# Minibinder variants against the DRBM domain of spermatid perinuclear RNA-binding protein

The target was the DRBM domain of human spermatid perinuclear RNA-binding protein.

Target sequence: DLMNALMRLNQIRPGLQYKLLSQSGPVHAPVFTMSVDVDGTTYEASGPSKKTAKLHVAVKVLQAMGY

Starting binder sequence: SLLELLEAYARAFANIVDDLDAAPPDSADAREDRERAIAFIDGLWRELGGSEAGMREYAALLRRQSPHRHRIFMPLLREWRRRRAQ

The two are predicted to dock like this:
């Protein structure tokens, strides 16, 4: 569930700093790419908003951690 | 069609509202998200060919879909109009 991924990751690893790597695409369909470093590994993902991109990043981190 | 265009912009605006809602007040993120919202309105205006009737139709569409998004949109539209007048 994407809506819960940011909350869950914050419970496991409080204080993670997400970075905006880029914003592209047309005005009505922007693409945001966000990233986070966790234990020496950089995870990144894209989405139509910064929030959604962060959710996708959080999912990748959780999956890598085995959750 | 015009409806399809307005619907695409409404979907995009929903994402803008998500970011505006999530940003801490008076933060750099909040200021950036606000500027992006104003730029979005400028892009919509240009896509509508500078049509006031088109913009009214868009505002009406937003109101029907989400009173919350409409309440956020209208002050931003007002600010965009203020900047255009200068």
């Amino acid at each position: 569930d994407l809506m819960n991924a940011l909350m869950r990751l914050n419970q496991i690893r409080p204080g993670l700093q997400y970075k905006l790597l880029s914003q592209s695409g047309p005005v009505h369909a922007p693409v945001f790419t966000m990233s986070v470093d966790v234990d020496g590994t950089t995870y990144e993902a894209s989405g139509p908003s910064k929030k959604t991109a962060k959710l996708h990043v959080a999912v990748k981190v959780l999956q890598a951690m085995g959750y | 069609s015009l409806l399809e265009l307005l619907e695409a912009y409404a979907r995009a605006f929903a994402n803008i509202v998500d970011d505006l809602d999530a940003a801490p007040p008076d933060s750099a993120d909040a200021r950036e998200d606000r500027e992006r919202a104003i730029a979005f309105i400028d892009g919509l205006w240009r896509e509508l060919g500078g049509s006031e009737a088109g913009m009214r139709e868009y505002a009406a569409l937003l109101r029907r879909q989400s009173p919350h998004r409409h309440r956020i949109f209208m002050p931003l539209l007002r600010e965009w109009r203020r900047r255009r007048a200068q």

All structures and binding effects described here were computed, not measured.

## Helices 1 and 2 at the target's V27–H28 loop

The first mutant of the binder was Y9Q/A12V/R36V. Y9 had rested against target V27 and H28, A12 had lain against H28, and R36 had grazed target Q23 and F32. By the model's reckoning, the mutant was a weaker binder than the starting design, which remained the parent sequence. It could not be placed reliably on the target, and the loss could not be assigned to any one change.

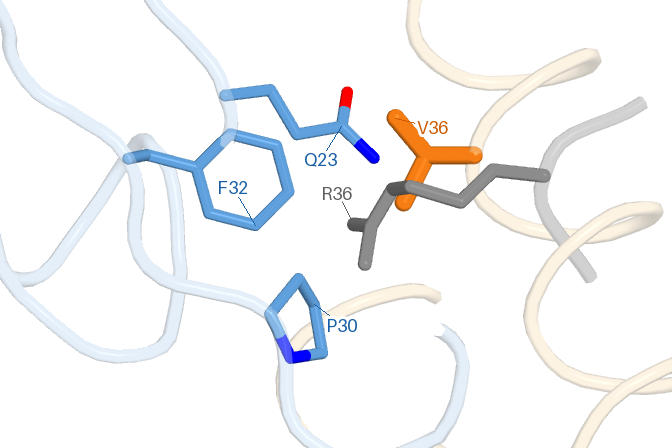
R36V beside target Q23, P30 and F32, with the old side chain in gray, the new one in orange and target residues in blue. In every panel, a dashed line is a polar contact in that particular model; a bond that most other predictions lack is treated as absent in the text.

A12H/R36H put histidines in place of the alanine against target H28 and the arginine near target Q23 and F32. If these changes were made, binding would probably be compromised. Again no dependable bound arrangement emerged. Crowding at position 12 and loss of the long arginine were both possible causes.

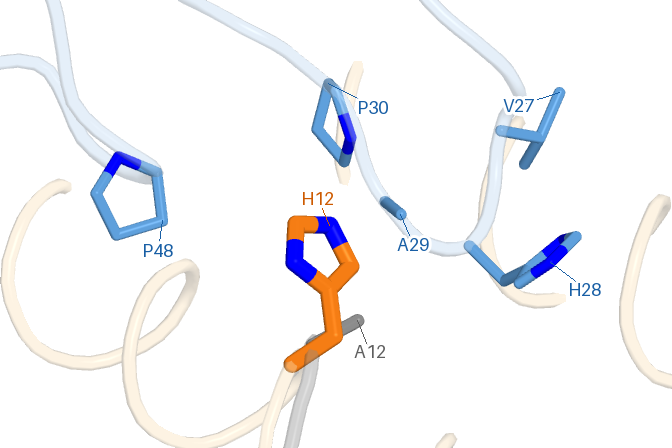
A12H beside target V27, H28, A29, P30 and P48.

A12G/F40L/L61F altered the same alanine, a phenylalanine lying on target V27, and a helix 3 leucine with no lasting target contact. The mutant was predicted to bind far more tightly and became the parent sequence. G12 only brushed target H28, L40 settled against that histidine, and F61 stayed out of contact. Removing the methyl group may have given the target loop room, although no change was tested alone.

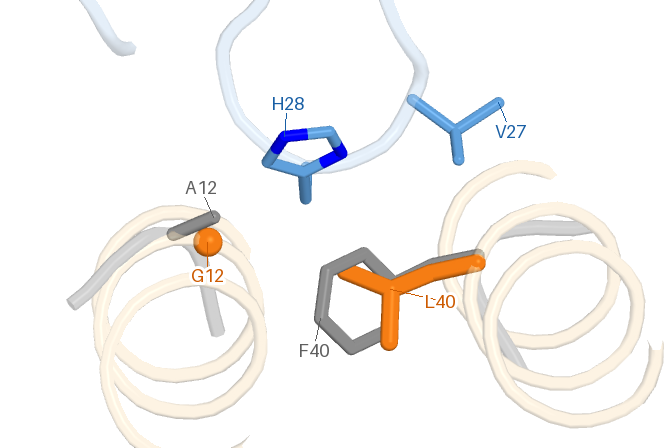
A12G and F40L beside target V27 and H28.

L40S exchanged the leucine on target H28 for a small polar residue. Adding it was expected to weaken binding, and L40 was kept. The serine scarcely reached target V27 and H28, and binder N15 lost its contact with target S49. Position 40 apparently needed enough hydrophobic bulk to cover the loop.

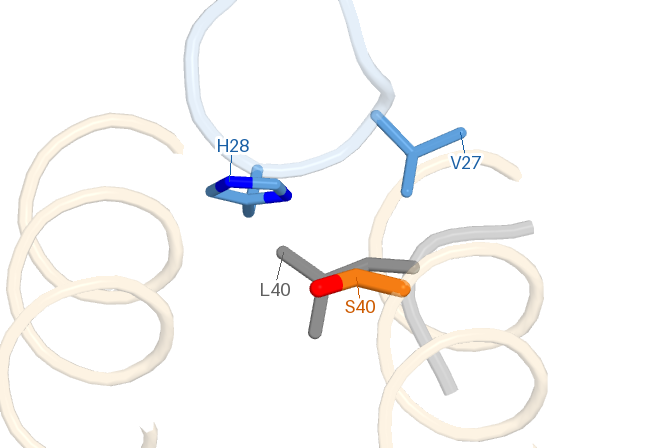
L40S beside target V27 and H28.

## Positions facing target V27 and the segment around S49

N15G/G43D removed an asparagine that lay against target P48 and S49 and replaced a helix 2 glycine that had no regular partner. Introduced together, the changes were a slight improvement for predicted binding and were carried forward. G15 kept only a marginal contact with S49, D43 met target V27, and binder Y9 gained a hydrogen bond to target H28. The added loop contacts may have outweighed those given up.

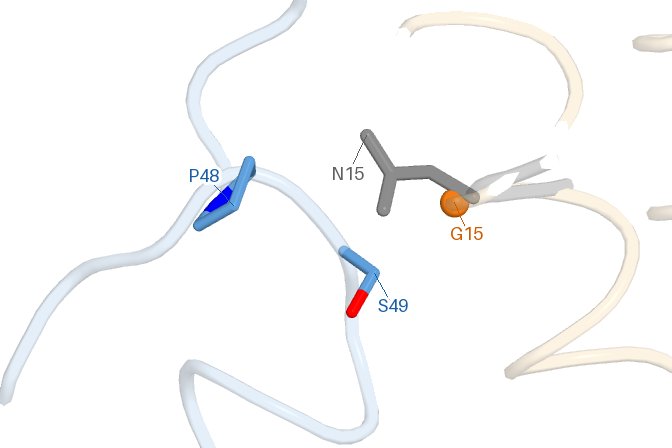
N15G beside target P48 and S49.

A39E/E57R/Y58F changed an alanine that grazed target V27 and two helix 3 residues outside the interface. The model judged this mutant about as good a binder as the parent sequence, which was retained. E39 still only grazed V27, and R57 and F58 found no partner, consistent with all three being peripheral.

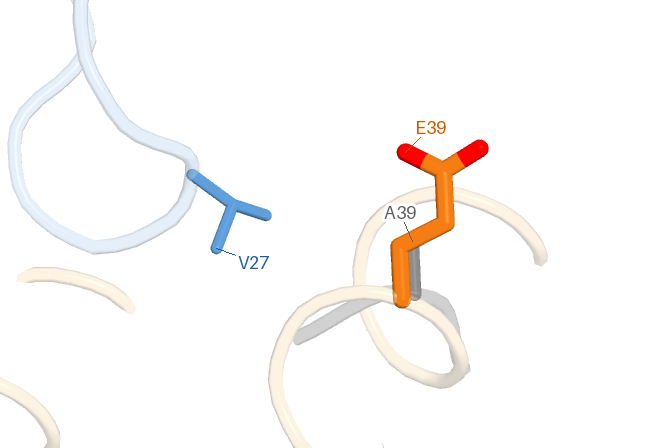
A39E beside target V27.

In G15Y/A22D, the original glycine had lightly touched target S49, while the alanine had made no persistent contact. With these changes, predicted binding was essentially untouched, and neither was kept. Y15 lay against target P48 and S49, D22 contacted target K51 and formed a salt bridge with target K54, and binder D18 gained a salt bridge with K51. The contacts did not explain the lack of benefit.

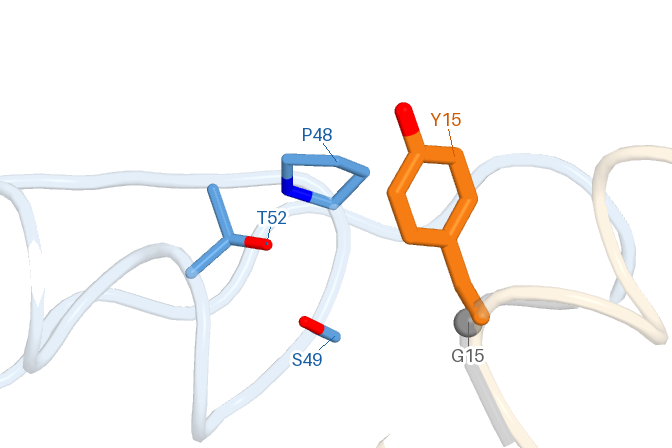
G15Y beside target P48, S49 and T52.

D29E lengthened a helix 2 aspartate that only just reached target K50. This mutant was predicted to bind more tightly and became the parent sequence. E29 lay along K50 and formed a salt bridge with it. The extra methylene probably brought the same negative charge within pairing distance of the lysine's amino group.

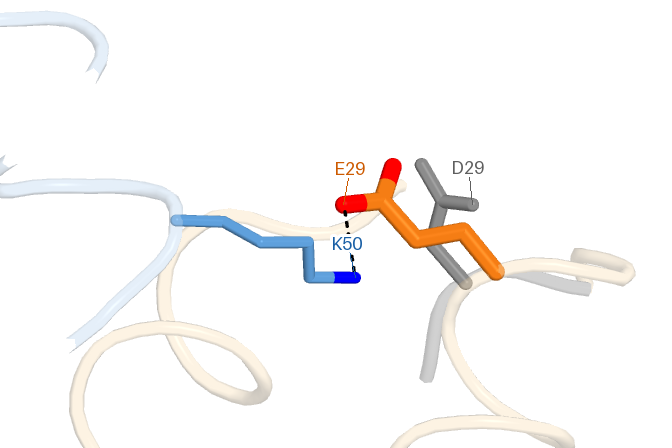
D29E beside target K50.

G15N/W45F/P75R restored asparagine in place of the glycine near target S49 and changed two residues outside the interface, in helices 2 and 4. Adding the three was expected to make little difference to binding, and they were not adopted. N15 regained target P48 and S49, F45 and R75 made no lasting contact, and binder D18 lost contact with target K51. Filling the space at position 15 again seemed to offer little.

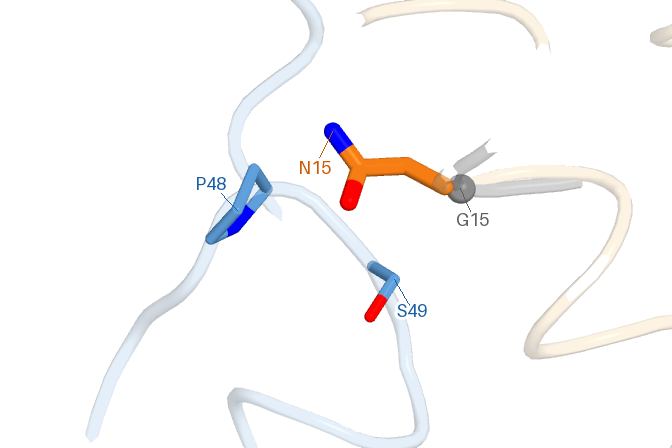
G15N beside target P48 and S49.

## Side chains near target V27, H28 and F32

Y9E replaced the tyrosine that both lay against target H28 and hydrogen-bonded to it. In this binder, the change was a setback for predicted binding. E9 still contacted H28, but without the hydrogen bond. Binder D43 formed one to H28 instead, and binder D19 lost contact with target S49. A flexible carboxylate appeared to be a poor substitute for a flat ring carrying a hydroxyl.

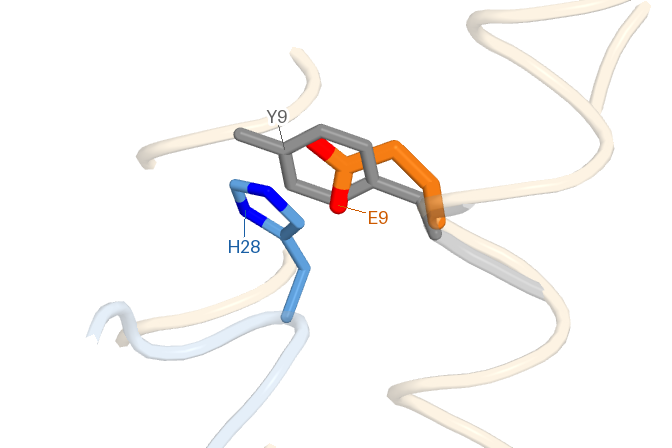
Y9E beside target H28.

Y9N/A39F shortened the same partner of target H28 and enlarged the alanine at the edge of target V27. By the model's estimate, the mutant was a far weaker binder than the parent sequence. N9 hardly reached H28, F39 only skimmed V27, and binder D18 and D19 lost their contacts with target K51 and S49, respectively. Given the Y9E result, loss of the tyrosine was the likelier cause, though F39 may have contributed.

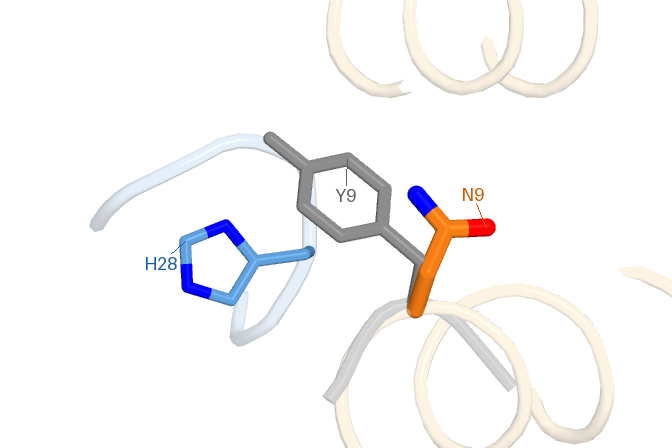
Y9N beside target H28.

G15D/R36I changed the glycine near target S49 and an arginine that now rested on target F32, close to the like charge of target K50. If both changes were made, binding would probably be severely compromised. No reliable complex was obtained. The short, branched isoleucine may have failed to cover F32, but an effect of D15 could not be excluded.

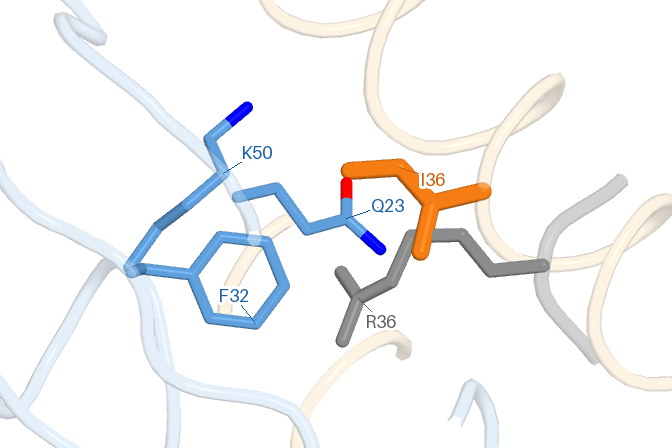
R36I beside target Q23, F32 and K50.

A39V/A59I enlarged two alanines, the first grazing target V27 and the second out of contact in helix 3. Predicted binding was on par with the parent sequence, which was kept. V39 made fuller contact with V27, while I59 made no steady contact. Binder D18, D19 and L40 lost their packing against target K51, S49 and H28, respectively, which may have cancelled any gain.

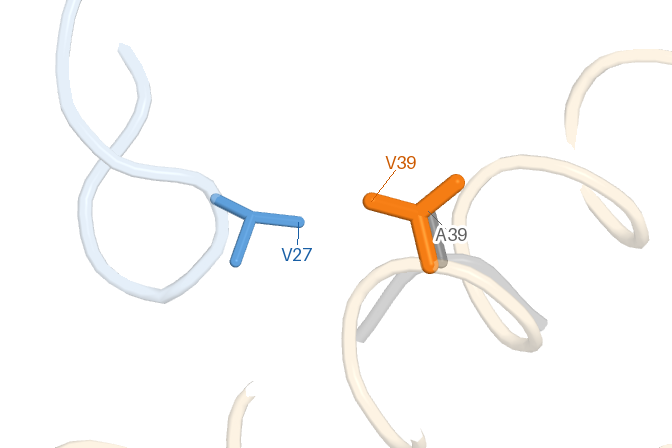
A39V beside target V27.

A39R alone put a long, positive side chain in place of the alanine bordering target V27. Adding it was expected to leave binding about the same, and it was not retained. R39 touched V27 only marginally. Since glutamate had also been tolerated, this position probably faced mostly toward solvent, where charge mattered little.

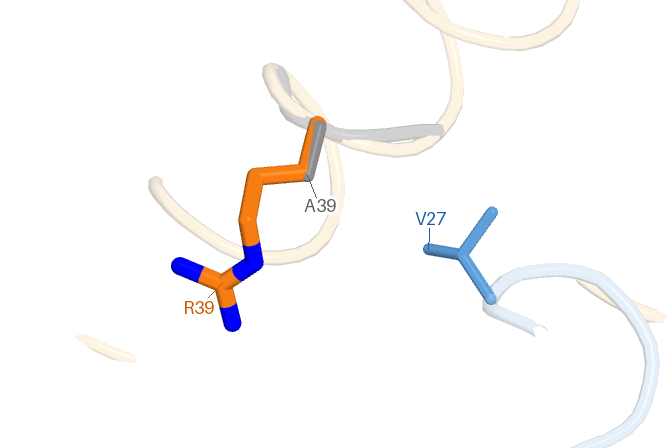
A39R beside target V27.

L40F/Y58F/P67R returned the leucine on target H28 to phenylalanine and changed two residues outside the interface, in helices 3 and 4. Together the changes were neutral for modelled binding, and the parent sequence stood. F40 covered both target V27 and H28, F58 and R67 remained out of contact, and binder R36 no longer sat near target K50. Either large hydrophobic residue seemed to serve at position 40, suggesting that F40L had not been the main source of the earlier large gain.

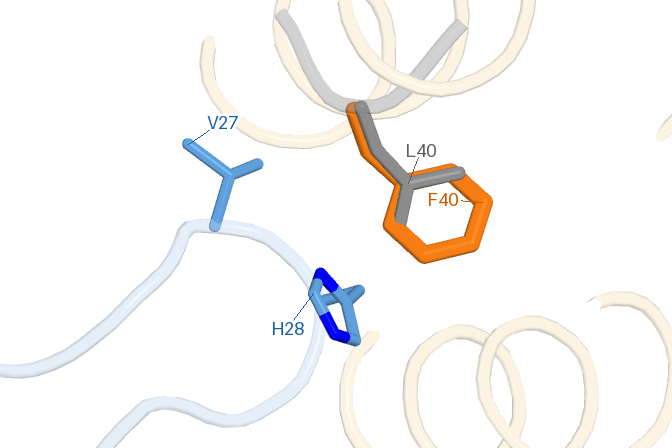
L40F beside target V27 and H28.

## Helix 2 opposite target K50

E29Q converted the glutamate that lay along target K50, and formed a salt bridge with it, to a neutral amide. The mutant was predicted to bind more loosely than the parent sequence. Q29 held no lasting target contact, and binder D18 lost contact with target K51. Because glutamine is nearly the same size as glutamate, the result implied that position 29 needed charge as well as reach.

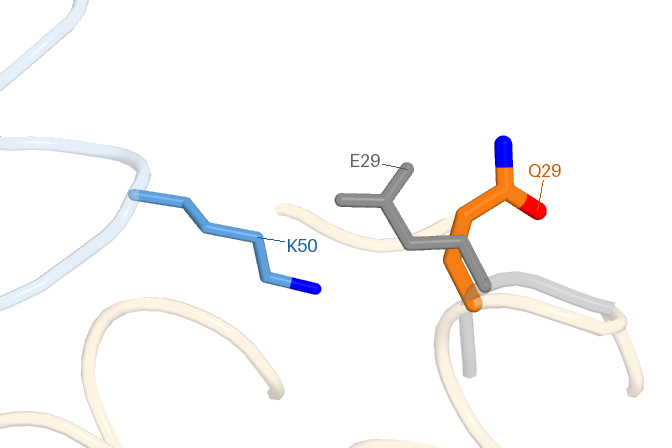
E29Q beside target K50.

D33W/L40F replaced the other salt-bridge partner of target K50 and the leucine on target H28. Adding this pair was expected to make binding far weaker. W33 found no stable partner, and binder E29 also lost its salt bridge to K50. F40 lay on target V27 and H28, binder R36 was no longer near K50, and binder D18 gained a hydrogen bond and packing with target S49 and a salt bridge with target K51. As L40F had been tolerated in another mutant, D33W and the loss of both K50 bridges were the likely cause.

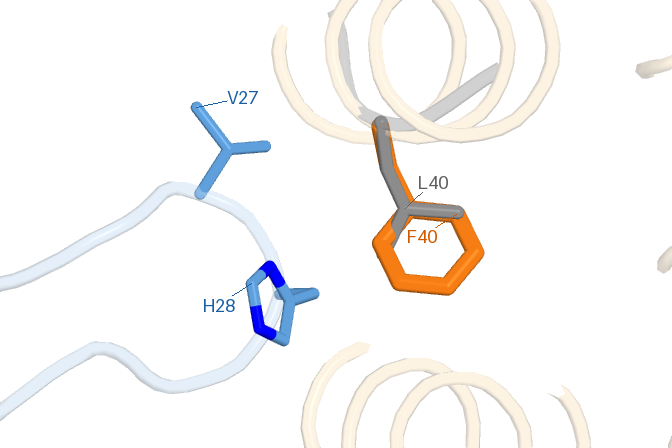
L40F beside target V27 and H28.

## Helix 1 alongside target H28

A8H/A39I enlarged two alanines that lightly touched target H28 and V27, respectively. Introduced into the parent sequence, the pair was a setback for predicted binding. Both new side chains made fuller contact with those partners, but binder Y9 lost its hydrogen bond to H28, binder L40 lost contact with H28, and binder D18 with target K51. The added bulk may have displaced more useful interactions.

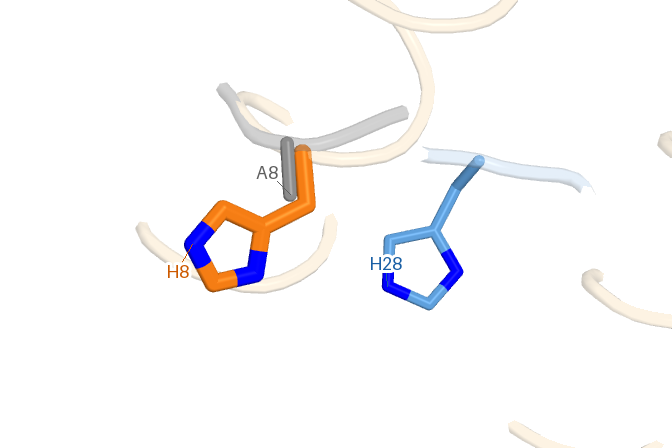
A8H beside target H28.

G12S added a small polar side chain where glycine had brushed target H28. By the model's reckoning, this mutant was a weaker binder than the parent sequence. S12 lay against H28 and hydrogen-bonded to the backbone of target V27. However, binder Y9 lost its hydrogen bond to H28, binder D43 traded its V27 contact for a hydrogen bond to H28, and binder D19 lost contact with target S49. Even serine appeared large enough to alter how the loop was seated.

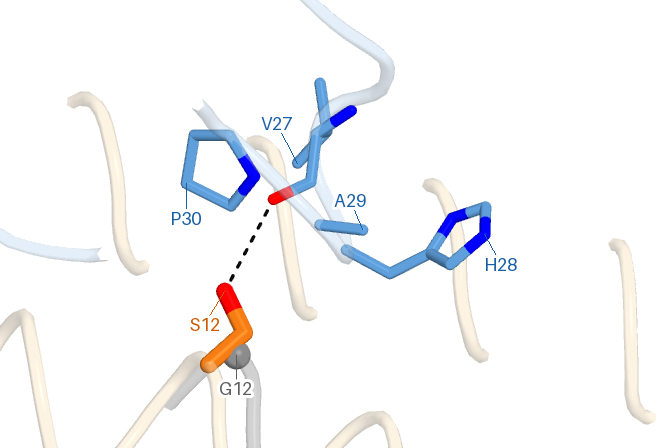
G12S beside target V27, H28, A29 and P30.

## The whole interface

The best design carried A12G/N15G/D29E/F40L/G43D/L61F. It was predicted to bind far better than the starting design, and its interface was modelled with confidence.

Final binder sequence: SLLELLEAYARGFAGIVDDLDAAPPDSAEAREDRERAIALIDDLWRELGGSEAGMREYAAFLRRQSPHRHRIFMPLLREWRRRRAQ

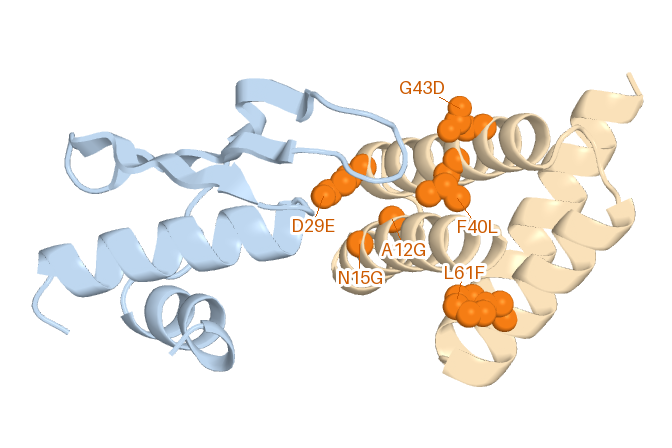
The final complex, with the target in pale blue, the binder in pale orange and side chains that differ from the start as orange spheres.

The predictions favored a binder that engaged two patches of the target. At the target's V27–H28 loop, they favored tyrosine at binder position 9 to pack and hydrogen-bond with H28, glycine at 12 to leave room, and leucine or phenylalanine at 40. Binder D43 added contact with V27, although its contribution was not isolated.

Around target K50, they favored acidic side chains of suitable length. Binder E29 and D33 both formed salt bridges with the lysine, while binder D19 hydrogen-bonded to the backbone of target K50 and K51, and binder D18 lay against K51. Binder R36, on target F32, also seemed worth keeping, since every mutant lacking it fared worse, though each carried other changes.

The predictions argued against replacing the ring at binder position 9 with a smaller polar group, adding a side chain at 12, shrinking 40 to serine, or removing the charge at 29 or 33. Extra contacts from positions 8, 15, 22 and 39 brought no computed advantage in the combinations tried.